Researcher: The target is PhnG, a phosphonate C-P lyase system protein from Pseudomonadota.

Target sequence: MSAANQTTLTASQLARQHWLGVLAKVPAEQLQQQWAALDLTPDYQLIRPPEIGLTMVRARVGGSGQPFNMAEMTITRCAIRLTSGTLGVSYVAGRDKRKALTVALADALLQEDTDQQLQQQLVVPLEASLQAAADARAADASQTKVDFFTLVRGEDE

Starting nanobody, numbered sequentially: QVQLVETGGGLVQAGGSLRLSCAASGNISSFAEIGWYRQAPGKQRELVAAILIGLGKYYADSVQGRFTISRDNAKNAVYLQMNSLTPEDTAVYFCNADDDDGLFDEPEQPYWGQGTQVTVSS

Predicted structure:
Amino acid sequence: MSAANQTTLTASQLARQHWLGVLAKVPAEQLQQQWAALDLTPDYQLIRPPEIGLTMVRARVGGSGQPFNMAEMTITRCAIRLTSGTLGVSYVAGRDKRKALTVALADALLQEDTDQQLQQQLVVPLEASLQAAADARAADASQTKVDFFTLVRGEDE
Amino acid sequence: QVQLVETGGGLVQAGGSLRLSCAASGNISSFAEIGWYRQAPGKQRELVAAILIGLGKYYADSVQGRFTISRDNAKNAVYLQMNSLTPEDTAVYFCNADDDDGLFDEPEQPYWGQGTQVTVSS
Repeated sequence: MSAANQTTLTASQLARQHWLGVLAKVPAEQLQQQWAALDLTPDYQLIRPPEIGLTMVRARVGGSGQPFNMAEMTITRCAIRLTSGTLGVSYVAGRDKRKALTVALADALLQEDTDQQLQQQLVVPLEASLQAAADARAADASQTKVDFFTLVRGEDE
Repeated sequence: QVQLVETGGGLVQAGGSLRLSCAASGNISSFAEIGWYRQAPGKQRELVAAILIGLGKYYADSVQGRFTISRDNAKNAVYLQMNSLTPEDTAVYFCNADDDDGLFDEPEQPYWGQGTQVTVSS
């Protein structure tokens, strides 16, 4: 992506980029729990029903050599239009059609979220959950370092 | 088995309104999808509107903004409010339920009512 494309994004486009990233990354079960708690009943048309497809990922042995493997990554896409006319889209890893539809609906509703209520009730908690999971992984790695260092010292004593 | 019974059809002038009701003998809240289809003479049955559990309601383009689907779990019923009717809306309207958990996949055990006639005169 060229730097010019990124420097031309509006604040609303950057916010959309952000919530699409959060919604795509969160585990499906957690997304569905948070979504269900909001008891939303949007009215919409399906522009693109959830569709499972493949994209190609190439890898190189050792990072320097010829591509050895062609990896296929499953993706699911969805597009909806709310009765207001707002288009919501999703592009999520895996084959979870319900997650793809949920993300597309959330995307459309977030674009209409002028008082930021949906941002606060859906995106913020899910982002916090992603951060907590990342912090837990970092803490586990730090715990492992401490345990290794302690074990080496205990052996000397 | 679940039985679905449609009521509320009839004859109405263009620009008028009707409200269709679908009463279910089983627990309607357990279906993954429940909604309305219609079939005009000589045409294939087509989707009108549906409720997806937990994911709102979707509508055919031809009825968007004119029709509203709703559900009343306490009465175990689904409704279709039809406003601004035109002669092109003339059809037999069928209630449909599907307990298949796969969204937009081919239904495993669809249930259909017998239908109710809606006729819109010009």

Modeller: Every structure and binding effect here is computed rather than measured.

Researcher: The first round is I53E+G56E+K57R, in the binder's CDR2. I53 and K57 make backbone hydrogen bonds to the target, at R98 and P42/Y44 respectively, while G56 grazes its T41, P42 and Y44.

Modeller: The variant is a far poorer predicted binder, with no reliable pose. Glutamate may not fit where glycine lay against the target, but the three mutations can't be separated.

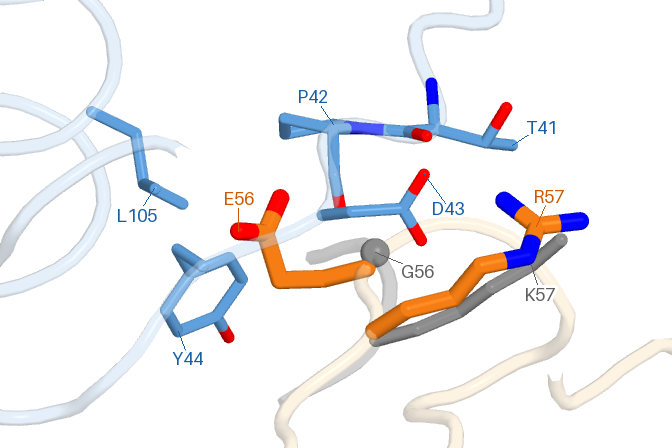
G56E and K57R overlaid on the earlier pose near target T41–Y44, with old side chains gray, new ones orange and target residues blue. Dashes in these pictures mark polar contacts in a single prediction; the description keeps to bonds found in a majority of the models.

Researcher: What about Y59L+F104Y? Y59 hydrogen-bonds to target D43 and pairs backbones with Y44; F104, in CDR3, rests on target P50 and L101.

Modeller: Again a much poorer predicted binder, with no clear placement. Leucine may miss tyrosine's contacts, or the hydroxyl added at 104 may suit that nonpolar patch badly.

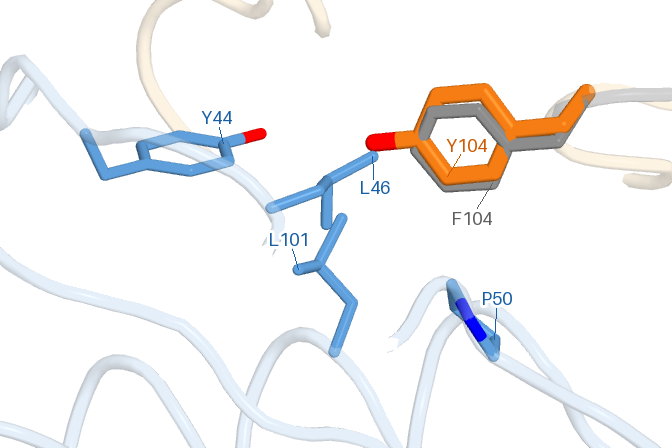
F104Y beside target L46, P50 and L101.

Researcher: Next is G54N+Y58M. G54's backbone bonds to target W35, and Y58 lies against target Y44 and L46.

Modeller: This is a better predicted binder and becomes the reference. Both new residues keep those contacts. Binder Y59 trades its D43 hydrogen bond for backbone pairing with target L46, which may extend the strand-like attachment.

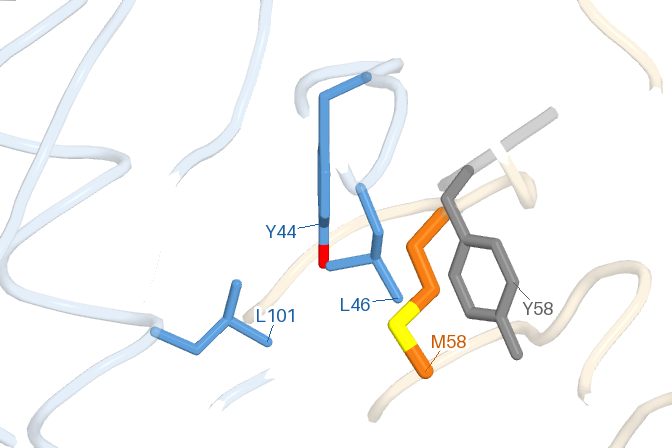
Y58M beside target Y44 and L46.

Researcher: And L55G+Y59M+L103P? L55 nestles among target W35, R98, L101, T102 and L105, its backbone bonded to Y44. Y59 pairs with the target strand, and L103 leans on target K97 and R98.

Modeller: They make a far poorer predicted binder, without a dependable pose. Glycine would empty a largely hydrophobic pocket, and proline could distort CDR3.

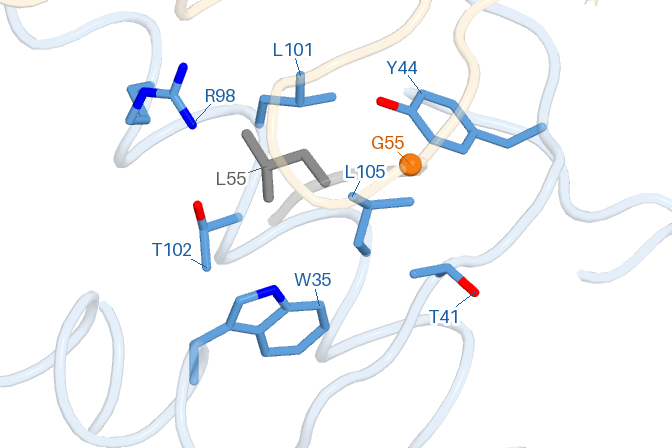
L55G overlaid on the earlier pose, amid target W35, L101 and L105.

Researcher: Take L55F+M58Y, changing that pocket leucine and the methionine on target Y44 and L46.

Modeller: The pair gives a much poorer predicted binder, with no trustworthy pose. Tyrosine was accommodated at 58 originally, so suspicion falls on the bulkier residue at 55.

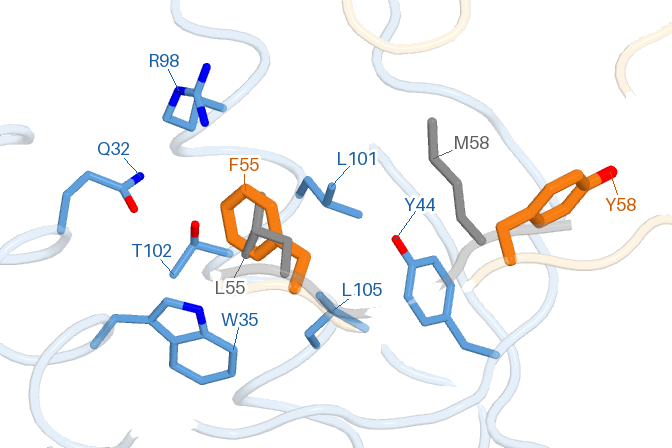
L55F and M58Y with target W35, Y44 and L101.

Researcher: How does L55W+M58I fare at those same two sites?

Modeller: It is a poorer predicted binder. W55 hydrogen-bonds to target T102 but lacks leucine's W35 contact, while I58 packs as methionine did. Binder F104 gains a backbone bond to target K97, but those from I53 to R98 and Y59 to L46 disappear. The large ring may displace the loop.

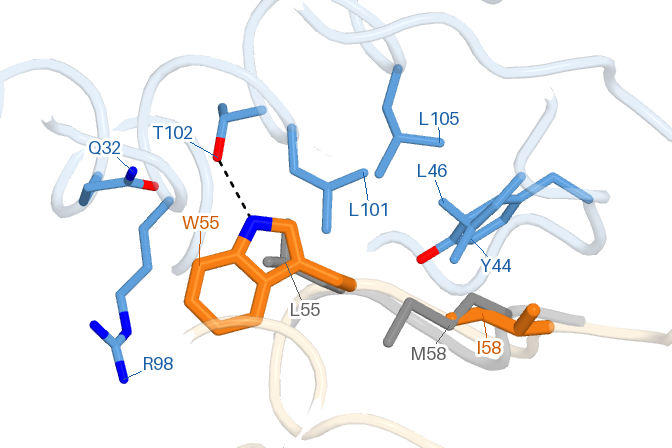
L55W and M58I with target Y44, L46 and T102.

Researcher: Then L55M+L103A, replacing the leucines in the pocket and against target K97 and R98?

Modeller: A far poorer predicted binder results, its placement uncertain. Flexible methionine may fill the pocket less snugly, and alanine offers little packing surface.

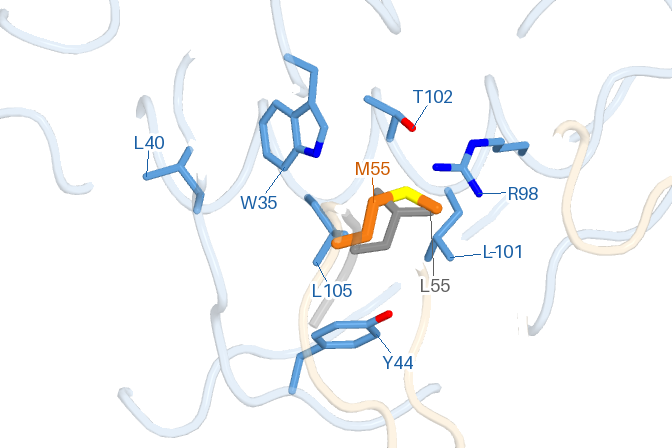
L55M near target W35, L101 and L105.

Researcher: L55M+D105S changes the pocket leucine again, plus the aspartate that forms a salt bridge with target K97.

Modeller: This too is a much poorer predicted binder. M55 stays in the pocket but misses target W35, and S105 makes no lasting contact. Either loss could matter, though methionine is common to both rounds.

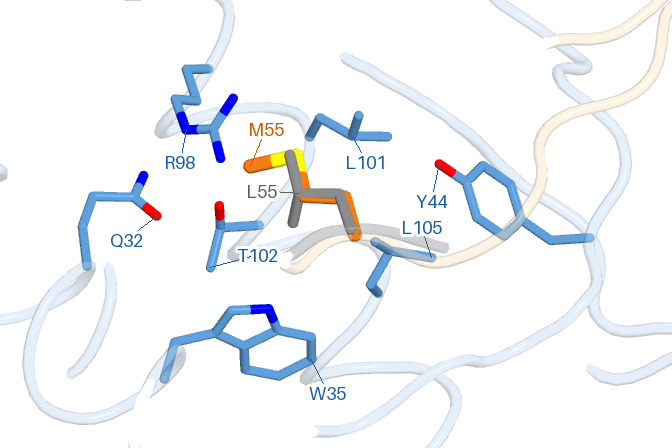
L55M with target W35, R98 and T102.

Researcher: What of I53R+K57R? Both positions bond to the target through their backbones, and K57 also touches target D43.

Modeller: We get a better predicted binder, the new reference. Those backbone bonds persist, and R57 forms a salt bridge with D43. That plausibly outweighs placing R53 near the like-charged target R98 and losing binder Y59's bond to L46.

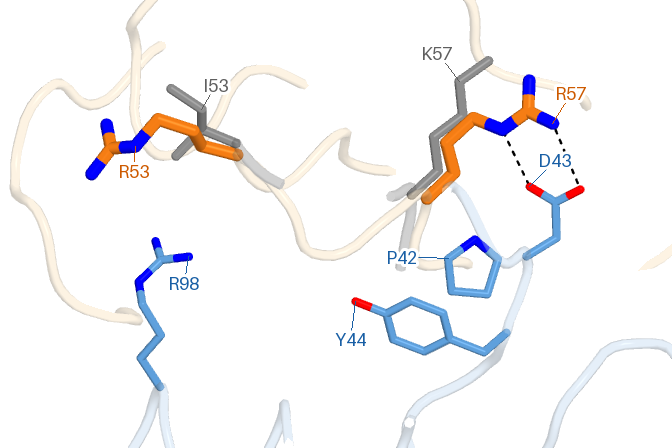
K57R and I53R with target D43 and R98.

Researcher: Now L55F+R57K, altering the pocket leucine and the arginine paired with target D43.

Modeller: That yields a poorer predicted binder. F55 retains leucine's contacts, so the ring can fit, but K57 only packs against D43. Binder Y59 regains its L46 bond while R53 loses its R98 bond. The missing salt bridge may contribute.

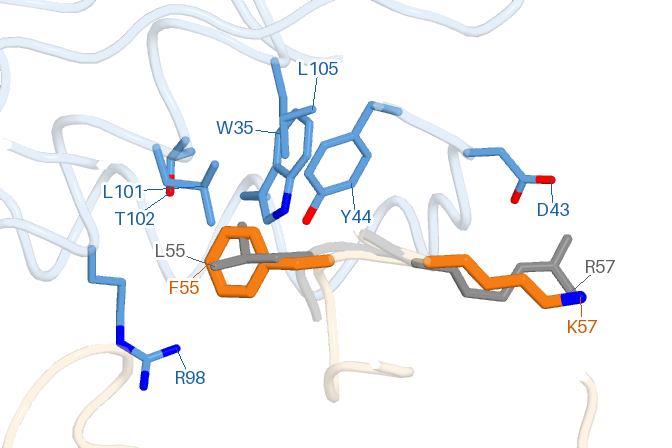
L55F and R57K with target W35, D43 and L101.

Researcher: Consider R53F+G56S+D101E. R53's backbone bonds to target R98, which binder D101 brushes, and G56 skims target L40–P42 and Y44.

Modeller: The combination is a far poorer predicted binder and has no convincing pose. Perhaps even serine crowds position 56, though the other mutations cloud that inference.

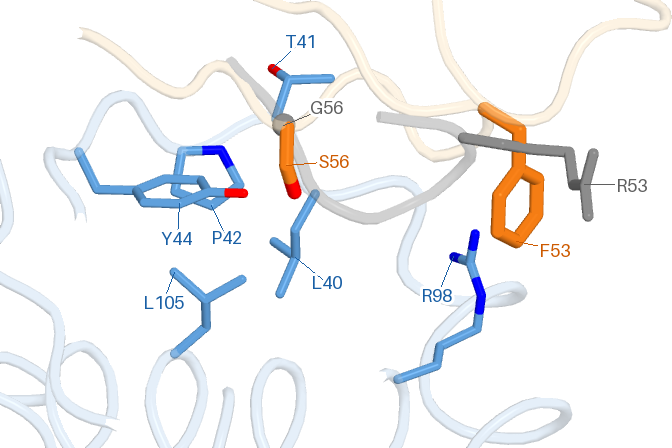
G56S and R53F overlaid on the earlier pose, near target P42, Y44 and R98.

Researcher: And N54G+R57D+Y59G? N54's backbone holds target W35, while R57 and Y59 run along target P42–Y44, both contacting D43.

Modeller: Here is another much poorer predicted binder, with no settled pose. Aspartate would face the negative D43, and two extra glycines could loosen CDR2.

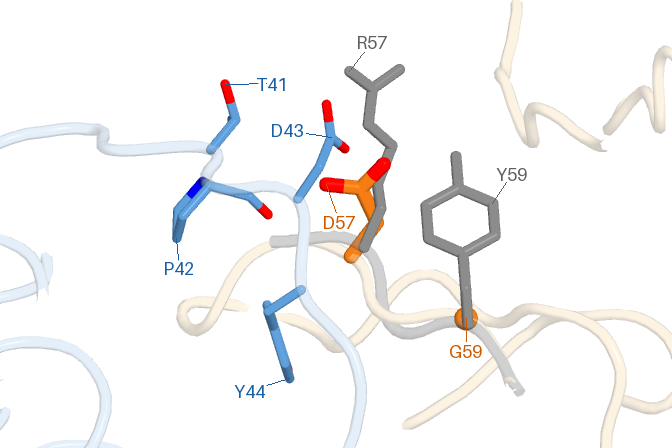
Y59G and R57D overlaid on the earlier pose, beside target D43 and Y44.

Researcher: R57N+D105N replaces the residues salt-bridged to target D43 and K97. What happens?

Modeller: It is about as good a predicted binder, and the reference stays. N57 keeps the backbone pairing and hydrogen-bonds to D43, while N105 only grazes K97. Apparently neither salt bridge is essential when asparagines stand in.

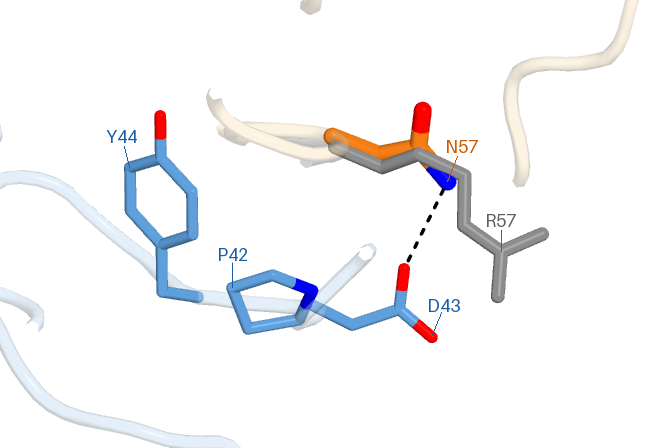
R57N beside target P42, D43 and Y44.

Researcher: What about A32N+L52V+M58Y? A32, in CDR1, lightly touches target R98; L52 brushes target Y44 and L101; M58 covers Y44 and L46.

Modeller: Together they make a better predicted binder, which takes over as the reference. N32 and V52 remain peripheral, while the restored Y58 adds target Q45 to its contacts. Broader coverage of the strand may help, but no mutation is isolated.

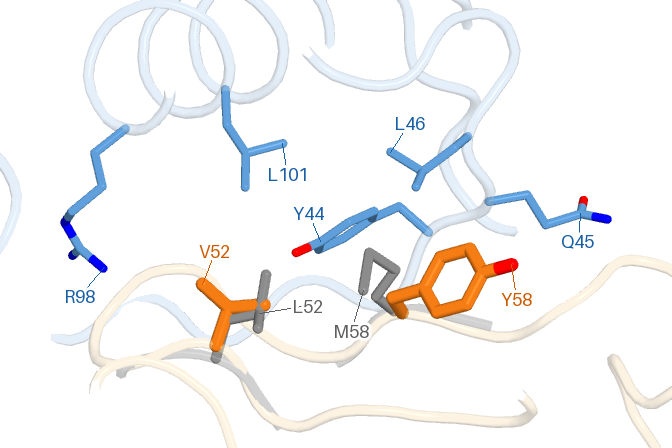
M58Y and L52V with target Y44, Q45, L46 and L101.

Researcher: Next, V52I+F104Y. V52 has only glancing contacts, and F104 sits on target L46, P50 and L101.

Modeller: This design is a far poorer predicted binder. I52 changes little, but Y104 leaves the hydrophobic patch and merely skims target K97 and R98. Burying its hydroxyl is probably unfavorable.

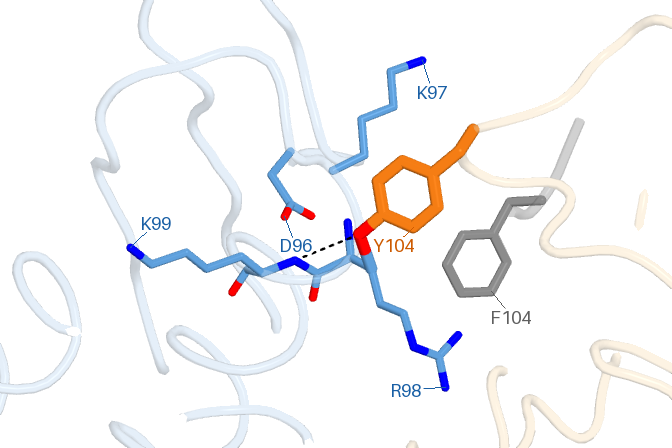
F104Y near target K97 and R98, with the old binder overlaid on the new pose.

Researcher: And R57K+D99L+Q109I? R57 bridges to target D43; the two CDR3 residues have no stable target contact.

Modeller: They produce a poorer predicted binder. K57 keeps its backbone bonds but loses the bridge, a plausible cause. L99 and I109 gain no contacts, so any effect of theirs goes unexplained.

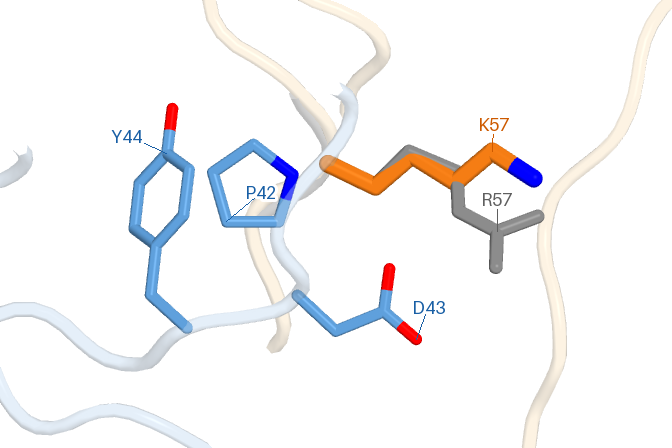
R57K beside target P42, D43 and Y44.

Researcher: How about G56T+Y59W? G56 lies close to target L40–P42, and Y59 rests on target D43 while pairing with Y44.

Modeller: A much poorer predicted binder emerges, lacking a credible pose. Both mutations add bulk where the backbones meet, and either could disrupt the pairing.

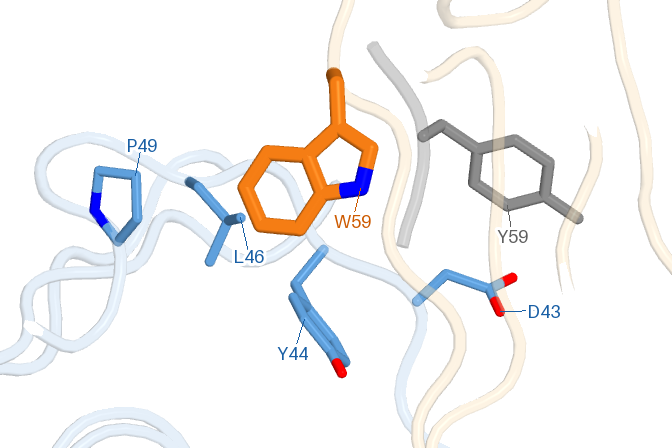
Y59W overlaid on the earlier pose, near target D43, Y44 and L46.

Researcher: Then G56K+Y58F+F104Y, changing that glycine, the tyrosine over target Y44–L46, and the phenylalanine on target L46, P50 and L101?

Modeller: It is a far poorer predicted binder, with no reliable pose. A side chain at 56 and a hydroxyl at 104 both echo earlier losses, so Y58F can't be judged.

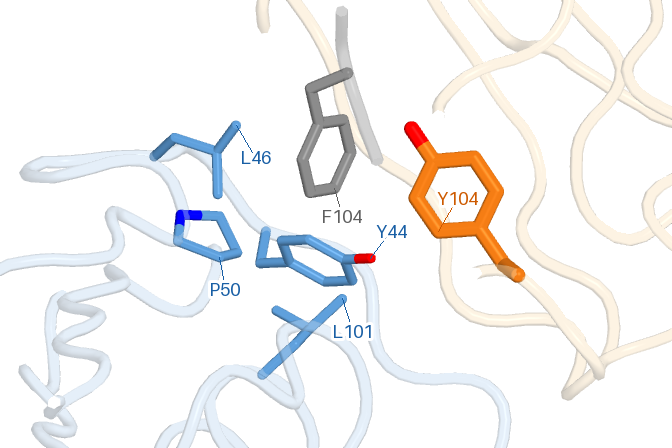
F104Y overlaid on the earlier pose, beside target L46, P50 and L101.

Researcher: Which design stands best overall?

Modeller: The reference from the A32N+L52V+M58Y round. It carries A32N+L52V+I53R+G54N+K57R relative to the start and is a far better predicted binder, with a confidently modelled interface.

Final sequence: QVQLVETGGGLVQAGGSLRLSCAASGNISSFNEIGWYRQAPGKQRELVAAIVRNLGRYYADSVQGRFTISRDNAKNAVYLQMNSLTPEDTAVYFCNADDDDGLFDEPEQPYWGQGTQVTVSS

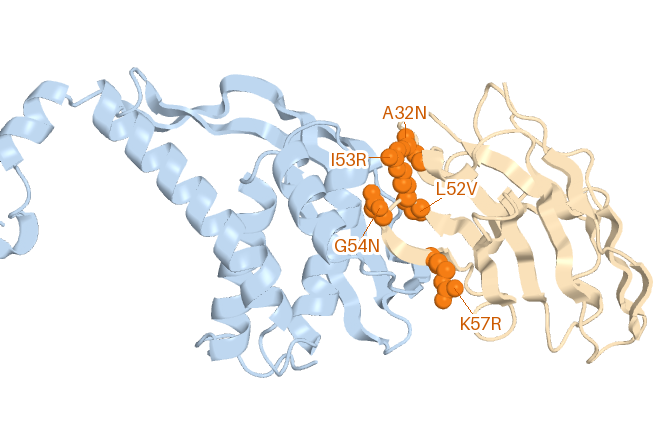
The final complex, with target pale blue, binder pale orange and side chains differing from the start as orange spheres.

Researcher: What does this target want from a binder?

Modeller: The predictions favor a CDR2 whose backbone pairs with target P42 and Y44, with leucine at 55 filling the pocket beside target W35, L101 and L105. They favor arginine at 57 facing target D43, with asparagine a possible alternative, and tyrosine or methionine at 58 covering the strand. In CDR3, they favor L103 against target K97 and R98, and phenylalanine at 104 on the L46/P50/L101 patch.

They disfavor replacing binder L55, G56 or Y59, putting an acid at 57, or adding a hydroxyl at 104. Since mutations always came in groups, these preferences are inferred from combinations.